The surface of the bacterial Clp protease adaptor ClpS that this binder covers is mostly helical, a strip of nonpolar side chains interspersed with polar and charged ones. The binder is an 83-residue minibinder of three helices. All structures and effects described here come from comparing computed models, and none has been measured.

The target sequence is: MAAVSLHRASSAGRPETIDSSRRDFGWRTILFNCDCHSFQQVAFQLVKAIRCDFQRGLALANVVHLTGSATVFKGSRERCEAVSEVLGAIGLRVTVDQ

The starting design is: DFIKKIIKKFRKKFKKKLKKILKKFGLKPDKSADKFVEAPEQYFKSILEEKQREEGLTEEEAEEEMEEFIDDILEIFEEALEQ

This is the structural model for those sequences.
Amino acid sequence: MAAVSLHRASSAGRPETIDSSRRDFGWRTILFNCDCHSFQQVAFQLVKAIRCDFQRGLALANVVHLTGSATVFKGSRERCEAVSEVLGAIGLRVTVDQ
Amino acid sequence: DFIKKIIKKFRKKFKKKLKKILKKFGLKPDKSADKFVEAPEQYFKSILEEKQREEGLTEEEAEEEMEEFIDDILEIFEEALEQ
Repeated sequence: MAAVSLHRASSAGRPETIDSSRRDFGWRTILFNCDCHSFQQVAFQLVKAIRCDFQRGLALANVVHLTGSATVFKGSRERCEAVSEVLGAIGLRVTVDQ
Repeated sequence: DFIKKIIKKFRKKFKKKLKKILKKFGLKPDKSADKFVEAPEQYFKSILEEKQREEGLTEEEAEEEMEEFIDDILEIFEEALEQ
């Protein structure tokens, strides 16, 4: 990237409405319920996406089914989007927000 | 076959504890709570069968594994509901 971009995520014209060395954290990945996959399939994909053990994946899959959605990961925007990409690869519905 | 006996205990205990957690959060237990226990049960059964093949298990050891597994997974479930 050209010398215009330092270590900040700013590319062109992005306003700095808070600290100019903004830290990228406090984001979350939210998984939504579907009837498109078994609990085991969802749990396995969670293991891949968030690097949890299978027990956690199963627990989260059940919560998502029961309540309609659940936060499955918290972290930086980049990490949350990576998790979202892995979950979405098998057609799971996911969002990333802050 | 004590594995079958332990799995029957797993199913009963898991559902009982799950219903208590749901009530705590104001969620009505589904009459088909069986669908929520099926995947954890199958996974736990595979763990027991593997340990039996590799090292052998006593019924008492299997029961301890069951109690620990149920508590651990339901703790994660409850934590997720609190979020």

At the outset, the binder's second helix places F36, A39 and Y43 against target F39, Q40, F54, L58 and their neighbours. Its third helix runs from target Q55 to L66, and its first helix and the following loop also reach L66.

The first round combines I7→V, F36→M and D72→E. Binder F36 rests against target F39, N62, H65 and L66, D72 grazes target Q55, and I7 has no lasting contact. Predicted binding is far weaker, and the binder can no longer be placed reliably. Loss of the aromatic ring is a plausible cause, though it is not tested alone.

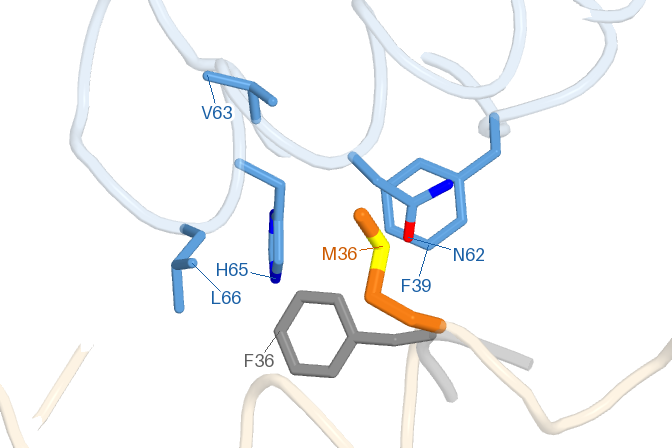
F36→M is overlaid on the earlier pose, with the old side chain gray, the new one orange, and target F39, N62, V63, H65 and L66 blue. Dashes in these pictures mark polar contacts in a single prediction; only those that persist from model to model count as bonds in the text.

Round two makes A39→R, Q42→S and F77→L. Binder A39 touches target F39 and Q40, Q42 hydrogen-bonds to that glutamine, and F77 covers target A59, N62, V63 and L66. The calculation strongly disfavors the set and finds no dependable binding mode. Arginine may crowd the alanine site, but three contact points change at once.

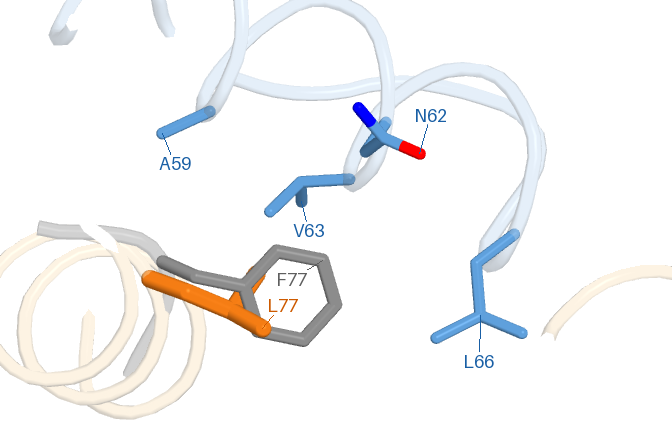
F77→L is overlaid on the earlier pose beside target A59, N62, V63 and L66.

In round three, K17→R and L18→D alter first-helix residues without stable target contacts, while P40→R replaces a second-helix proline skimming target L58 and N62. The predicted effect is positive, and this design becomes the baseline. R40 only brushes target L58, but binder D30 takes over from K35 in hydrogen-bonding to target H65, and S32 meets target F39. Removing proline may let the helix settle differently.

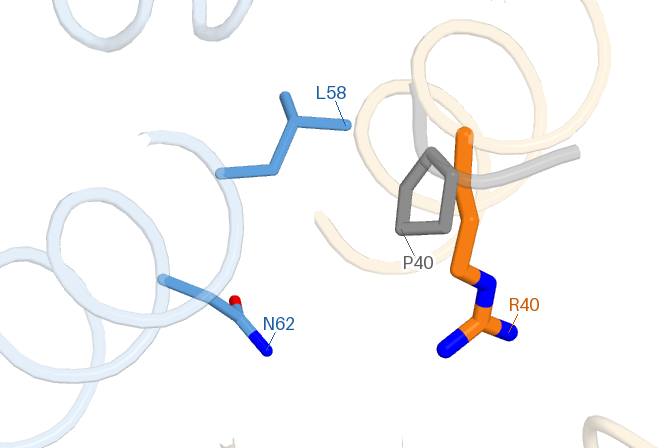
P40→R is shown with target L58 and N62.

Round four introduces K28→E, E79→D and L81→H. Binder L81 lies against target V63, while K28 and E79 lightly touch target L66 and R56, respectively. This variant is expected to be a much weaker binder. The pose shifts, and although D79 forms a salt bridge with target R56, H81 only grazes V63 and T67. Histidine may be a poor partner for the nonpolar valine.

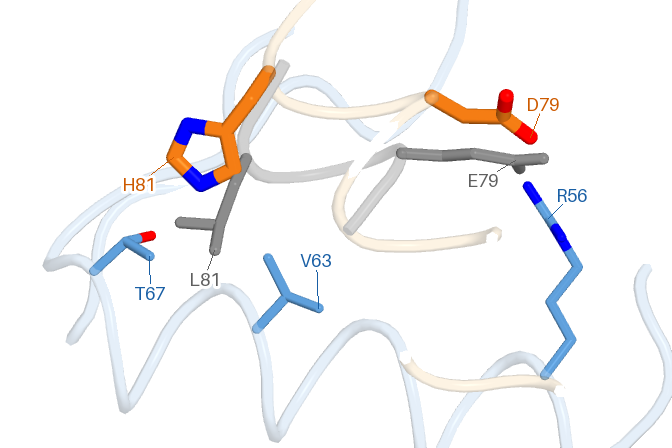
L81→H and E79→D appear near target R56, V63 and T67, with the old binder overlaid on the new pose.

Round five pairs K4→N, away from the interface, with F77→M, where the ring now touches target N62, V63 and L66. The pair is predicted to strengthen binding and is carried forward. M77 sits against target A59 and V63, and binder L22 regains target L66. Flexible methionine probably fits this nonpolar patch more easily.

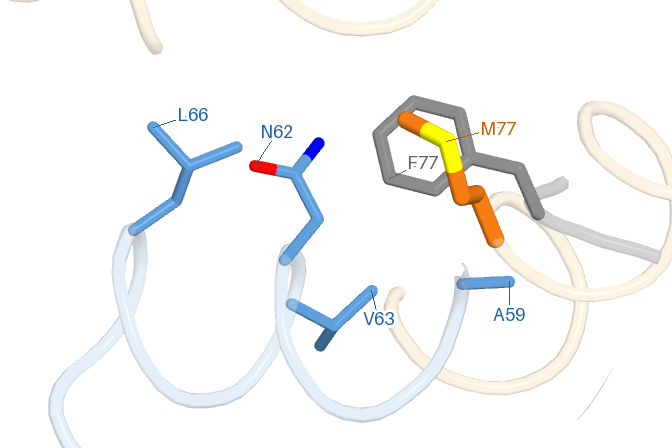
F77→M is shown with target A59, N62, V63 and L66.

Next come F36→H and R40→V. Binder F36 contacts target F39, L58 and N62, whereas R40 scarcely reaches L58. The predicted effect is strongly negative, with no trustworthy placement of the binder. Histidine keeps a ring but is smaller and more polar, suggesting that position 36 needs hydrophobic bulk.

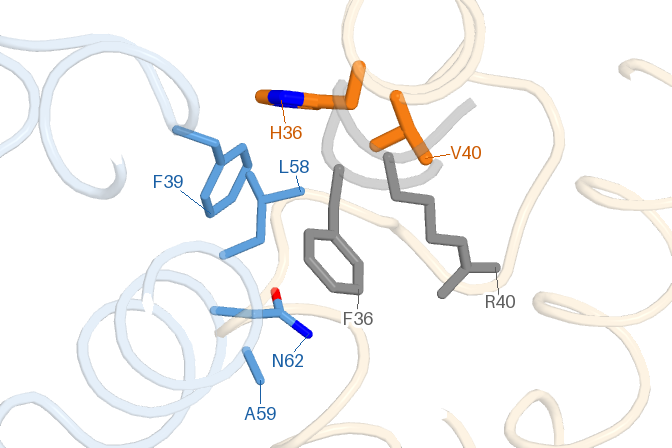
F36→H and R40→V are overlaid on the earlier pose beside target F39, L58, A59 and N62.

Round seven tests L27→V, in the loop bordering target L66 and T67, and F69→W, which faces target Q55. Predicted binding is essentially unchanged, so the baseline stays. V27 contacts target L66 and W69 still covers Q55, so a larger ring seems to be tolerated.

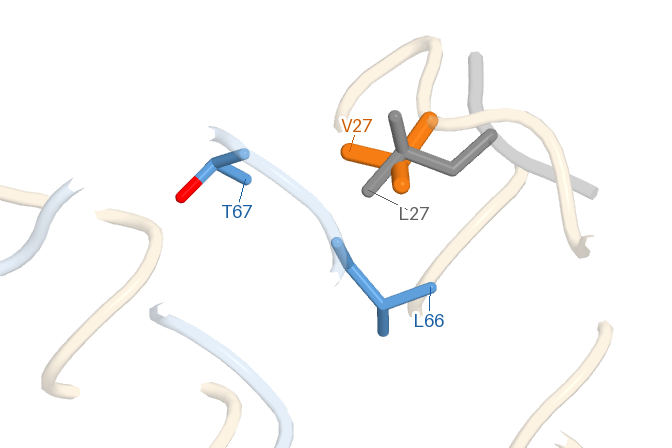
L27→V is shown with target L66 and T67.

Round eight brings R40→Q and Y43→Q. The arginine grazes target L58, and the tyrosine leans on target F54 and hydrogen-bonds to Q55. The calculation disfavors the pair. Binder Q40 gains contact with target L58 and a hydrogen bond to the Q55 backbone, while Q43 keeps only target F54. These gains may not repay the loss of the tyrosine.

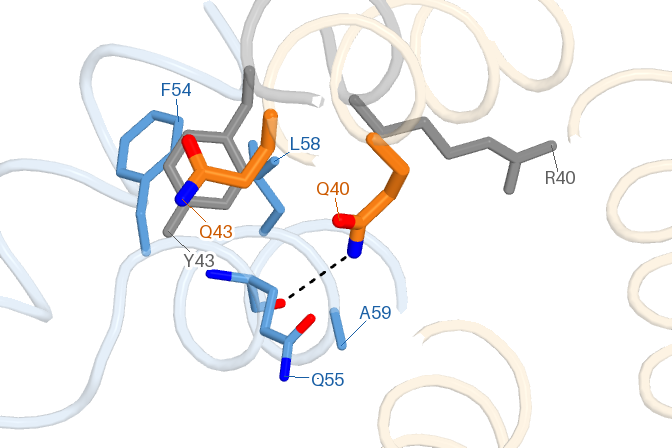
Y43→Q and R40→Q are shown with target F54, Q55, L58 and A59.

In round nine, D30→E lengthens the loop residue bonded to target H65, and D72→G removes a side chain at the edge of target Q55. The predicted effect is neutral, and neither is kept. E30 lets go of the histidine, while the backbone of binder F69 bonds to target Q55. The loop's hydrogen bond thus appears dispensable or replaceable.

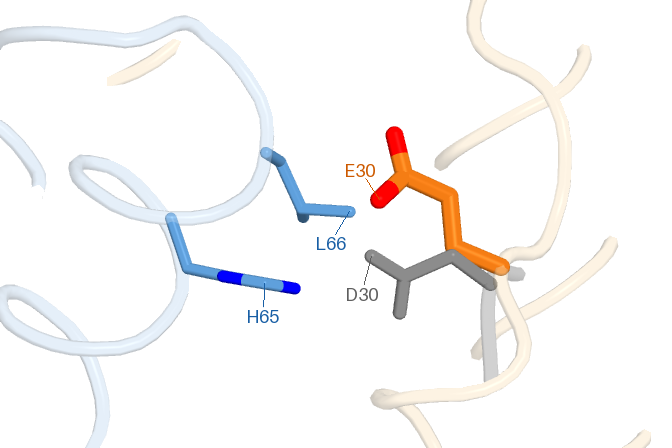
D30→E is shown with target H65 and L66.

Round ten combines S32→Y, R40→N and D72→Q. Binder S32 contacts target F39 and H65, and the other two skim target L58 and Q55. The calculation shows no real preference, leaving the baseline in place. Y32 additionally reaches target D35 while N40 and Q72 stay marginal, so wider contact does not seem sufficient in itself.

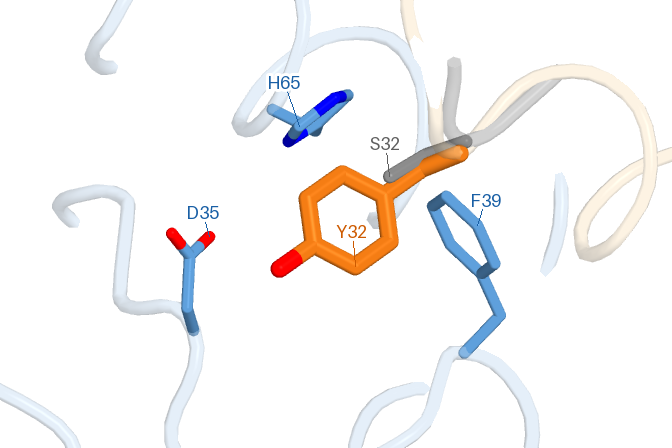
S32→Y is shown with target D35, F39 and H65.

Round eleven makes F69→Y and E79→V in the third helix, where F69 rests on target Q55 and E79 just reaches R56. Together they are predicted to weaken binding greatly. Y69 only grazes target Q55 and L58, and V79 has no stable contact. The hydroxyl may displace the ring, or the missing charge near the target's arginine may matter.

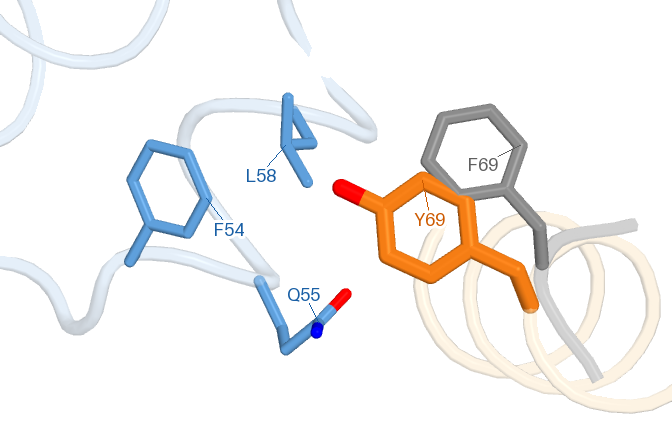
F69→Y appears near target F54, Q55 and L58, with the old binder overlaid on the new pose.

Round twelve introduces S32→Q, R40→L and I76→T. Beforehand, S32 touches target F39 and H65, R40 brushes L58, and I76 lies over R56 and A59. Predicted binding is stronger, and all three enter the baseline. Q32 keeps the same partners, L40 settles against target L58, and T76 adds a hydrogen bond to target R56 and contact with L60. Matching leucine to leucine and a hydroxyl to arginine probably helps, though their shares cannot be separated.

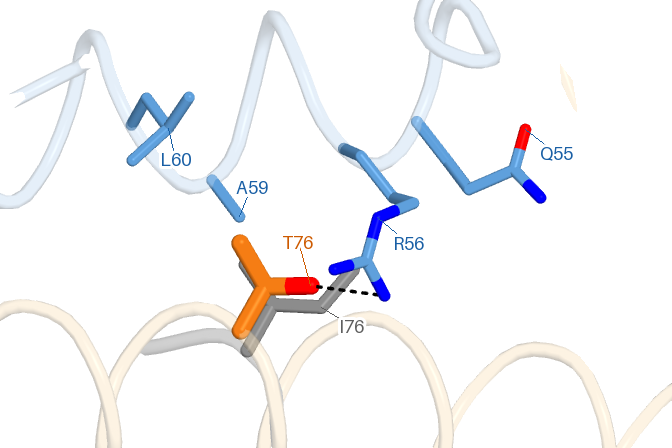
I76→T is shown with target Q55, R56, A59 and L60.

In round thirteen, L40→Y and F69→A replace residues resting on target L58 and Q55, respectively. A much weaker binder is expected. Y40 touches both and hydrogen-bonds to Q55, but A69 loses contact, and binder D72 loses a salt bridge to target R56. Removing the large ring may leave this end of the third helix unsupported.

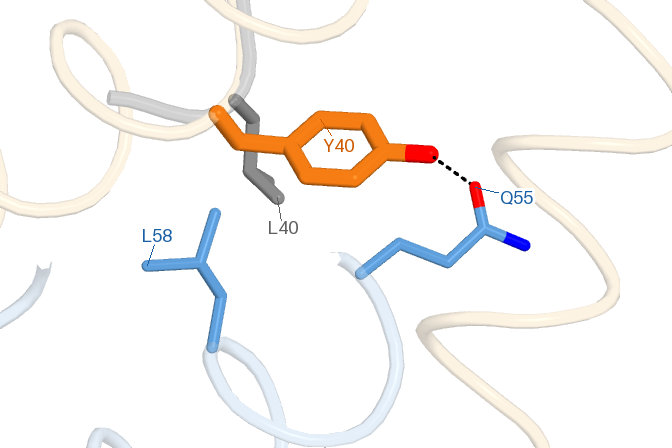
L40→Y is shown with target Q55 and L58.

Round fourteen couples Q32→M, beside target F39 and H65, with M77→L, over target A59 and V63. The pair is heavily disfavored by the calculation, and no reliable complex emerges. As in round two, branched leucine may fit poorly at position 77, though there are no contacts to confirm it.

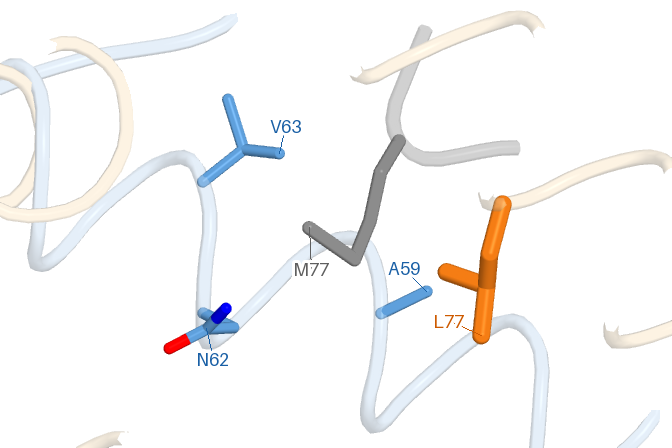
M77→L is overlaid on the earlier pose beside target A59, N62 and V63.

Round fifteen makes F36→T, D72→Q and L81→Y. Binder F36 spans target F39, L58, A59 and N62, D72 bonds to target Q55 and R56, and L81 touches target V63. Predicted binding is much weaker. T36 hydrogen-bonds to target N62 but leaves L58 and A59, Q72 forfeits the salt bridge, and Y81 extends to target T67. The new contacts apparently cannot replace the lost packing and charge pairing.

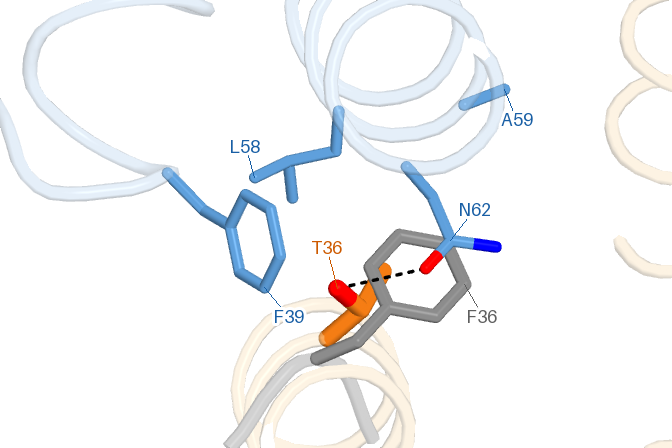
F36→T is shown with target F39, L58, A59 and N62.

In round sixteen, Q32→M returns with F69→M, at sites contacting target F39 and H65, and target Q55, respectively. Predicted binding is about the same, and the baseline is retained. Both methionines preserve those contacts. This tolerance points to M77→L as the likelier cause in round fourteen.

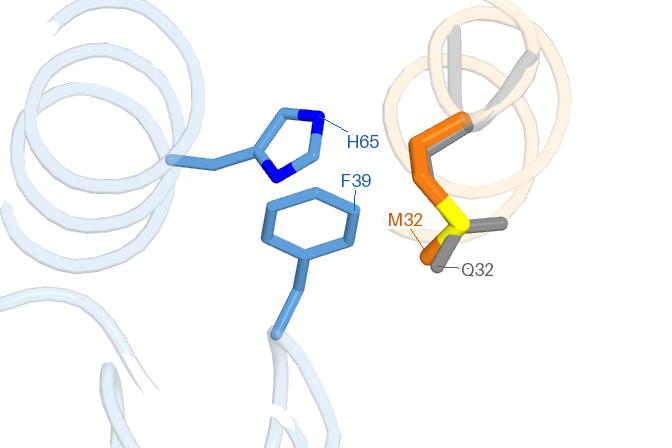
Q32→M is shown with target F39 and H65.

Round seventeen tests F36→L, A39→I and T76→D. Binder F36 covers target F39, L58, A59 and N62, A39 touches target Q40 and L58, and T76 meets target R56, A59 and L60. The predicted effect is large and negative. L36 loses target A59, I39 adds target F39, and D76 forms a salt bridge with R56 but leaves A59 and L60. Aspartate may suit this partly nonpolar site poorly and compete with binder D72, which loses contacts too.

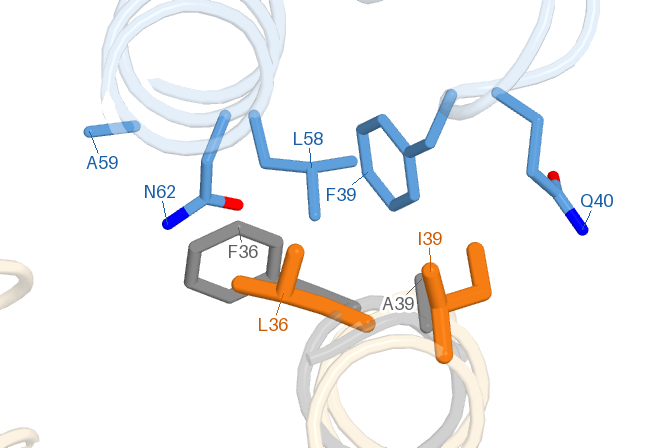
F36→L and A39→I are shown with target F39, Q40, L58, A59 and N62.

Round eighteen pairs K35→S with M77→F, where the lysine lies along target F39 and the methionine against A59 and V63. This is predicted to weaken binding sharply, leaving the binder's position uncertain. Earlier designs accommodate F77, so the cause may be the shortened residue 35 or an interface that has since adjusted around methionine.

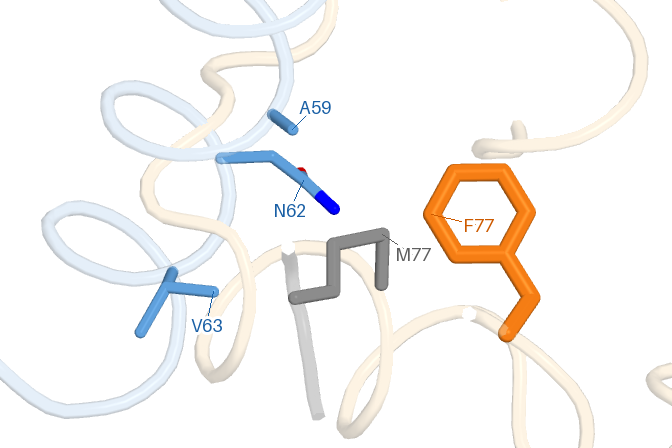
M77→F is overlaid on the earlier pose beside target A59, N62 and V63.

Round nineteen combines Q32→Y, L40→N and Y43→F. Binder Q32 touches target F39 and H65, L40 touches L58, and Y43 touches F54 and Q55. The calculation strongly disfavors the variant. Y32 adds target D35 and F43 keeps its partners, but N40 scarcely reaches target L58, which binder A39 also loses. Y32 and N40 are tolerated in round ten, before L40 is present, so giving up the leucine is a likely cost, although the lost hydroxyl at 43 may contribute.

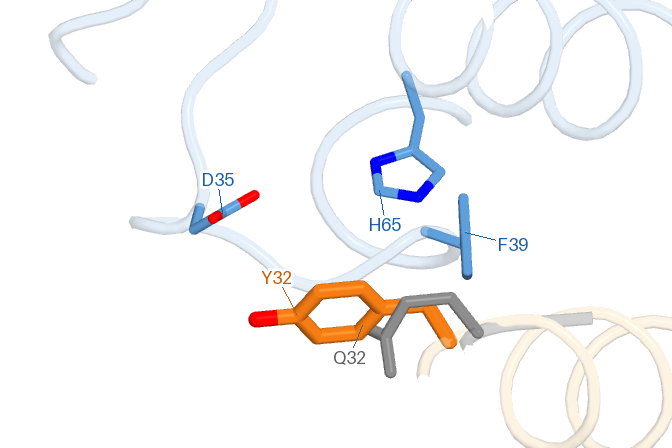
Q32→Y is shown with target D35, F39 and H65.

The best design overall is that of round twelve, carrying K4→N, K17→R, L18→D, S32→Q, P40→L (by way of arginine), I76→T and F77→M. Its interface is modelled with confidence, and its predicted binding is far stronger than that of the starting design.

Its sequence is: DFINKIIKKFRKKFKKRDKKILKKFGLKPDKQADKFVEALEQYFKSILEEKQREEGLTEEEAEEEMEEFIDDILETMEEALEQ

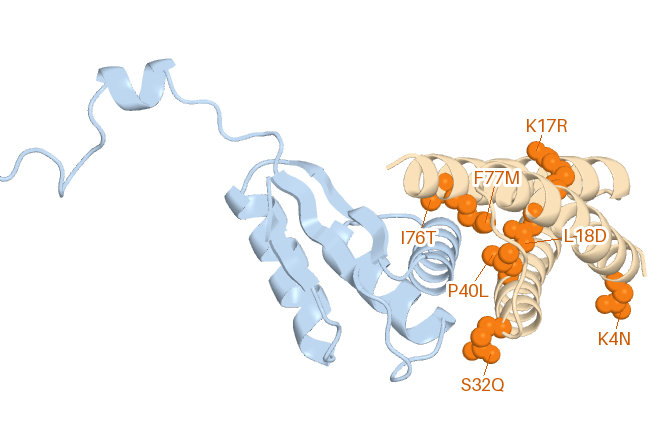
The final complex shows the target in pale blue and the binder in pale orange, with side chains that differ from the start as orange spheres.

Against this face of ClpS, the predictions favor a nonpolar centre supplied by the binder's second and third helices, although every preference is inferred from grouped substitutions. Binder F36 covers target F39, L58, A59 and N62, and every variant replacing it has much weaker predicted binding. Around it, the favored design has a small alanine at 39, leucine at 40 against target L58, tyrosine at 43 against target F54, methionine at 77 over target A59 and V63, and leucine at 81 beside that valine. Position 69 appears to need a bulky, largely nonpolar side chain against target Q55, with phenylalanine, tryptophan or methionine all accepted.

At the rim, the predictions favor polar partners for target R56, namely threonine at binder position 76 flanked by acidic D72 and E79. Binder positions 27, 30 and 32 are more permissive. The calculations argue against leucine at 77, bulky residues at 39, alanine or tyrosine at 69, and trading nonpolar packing for an extra hydrogen bond or salt bridge.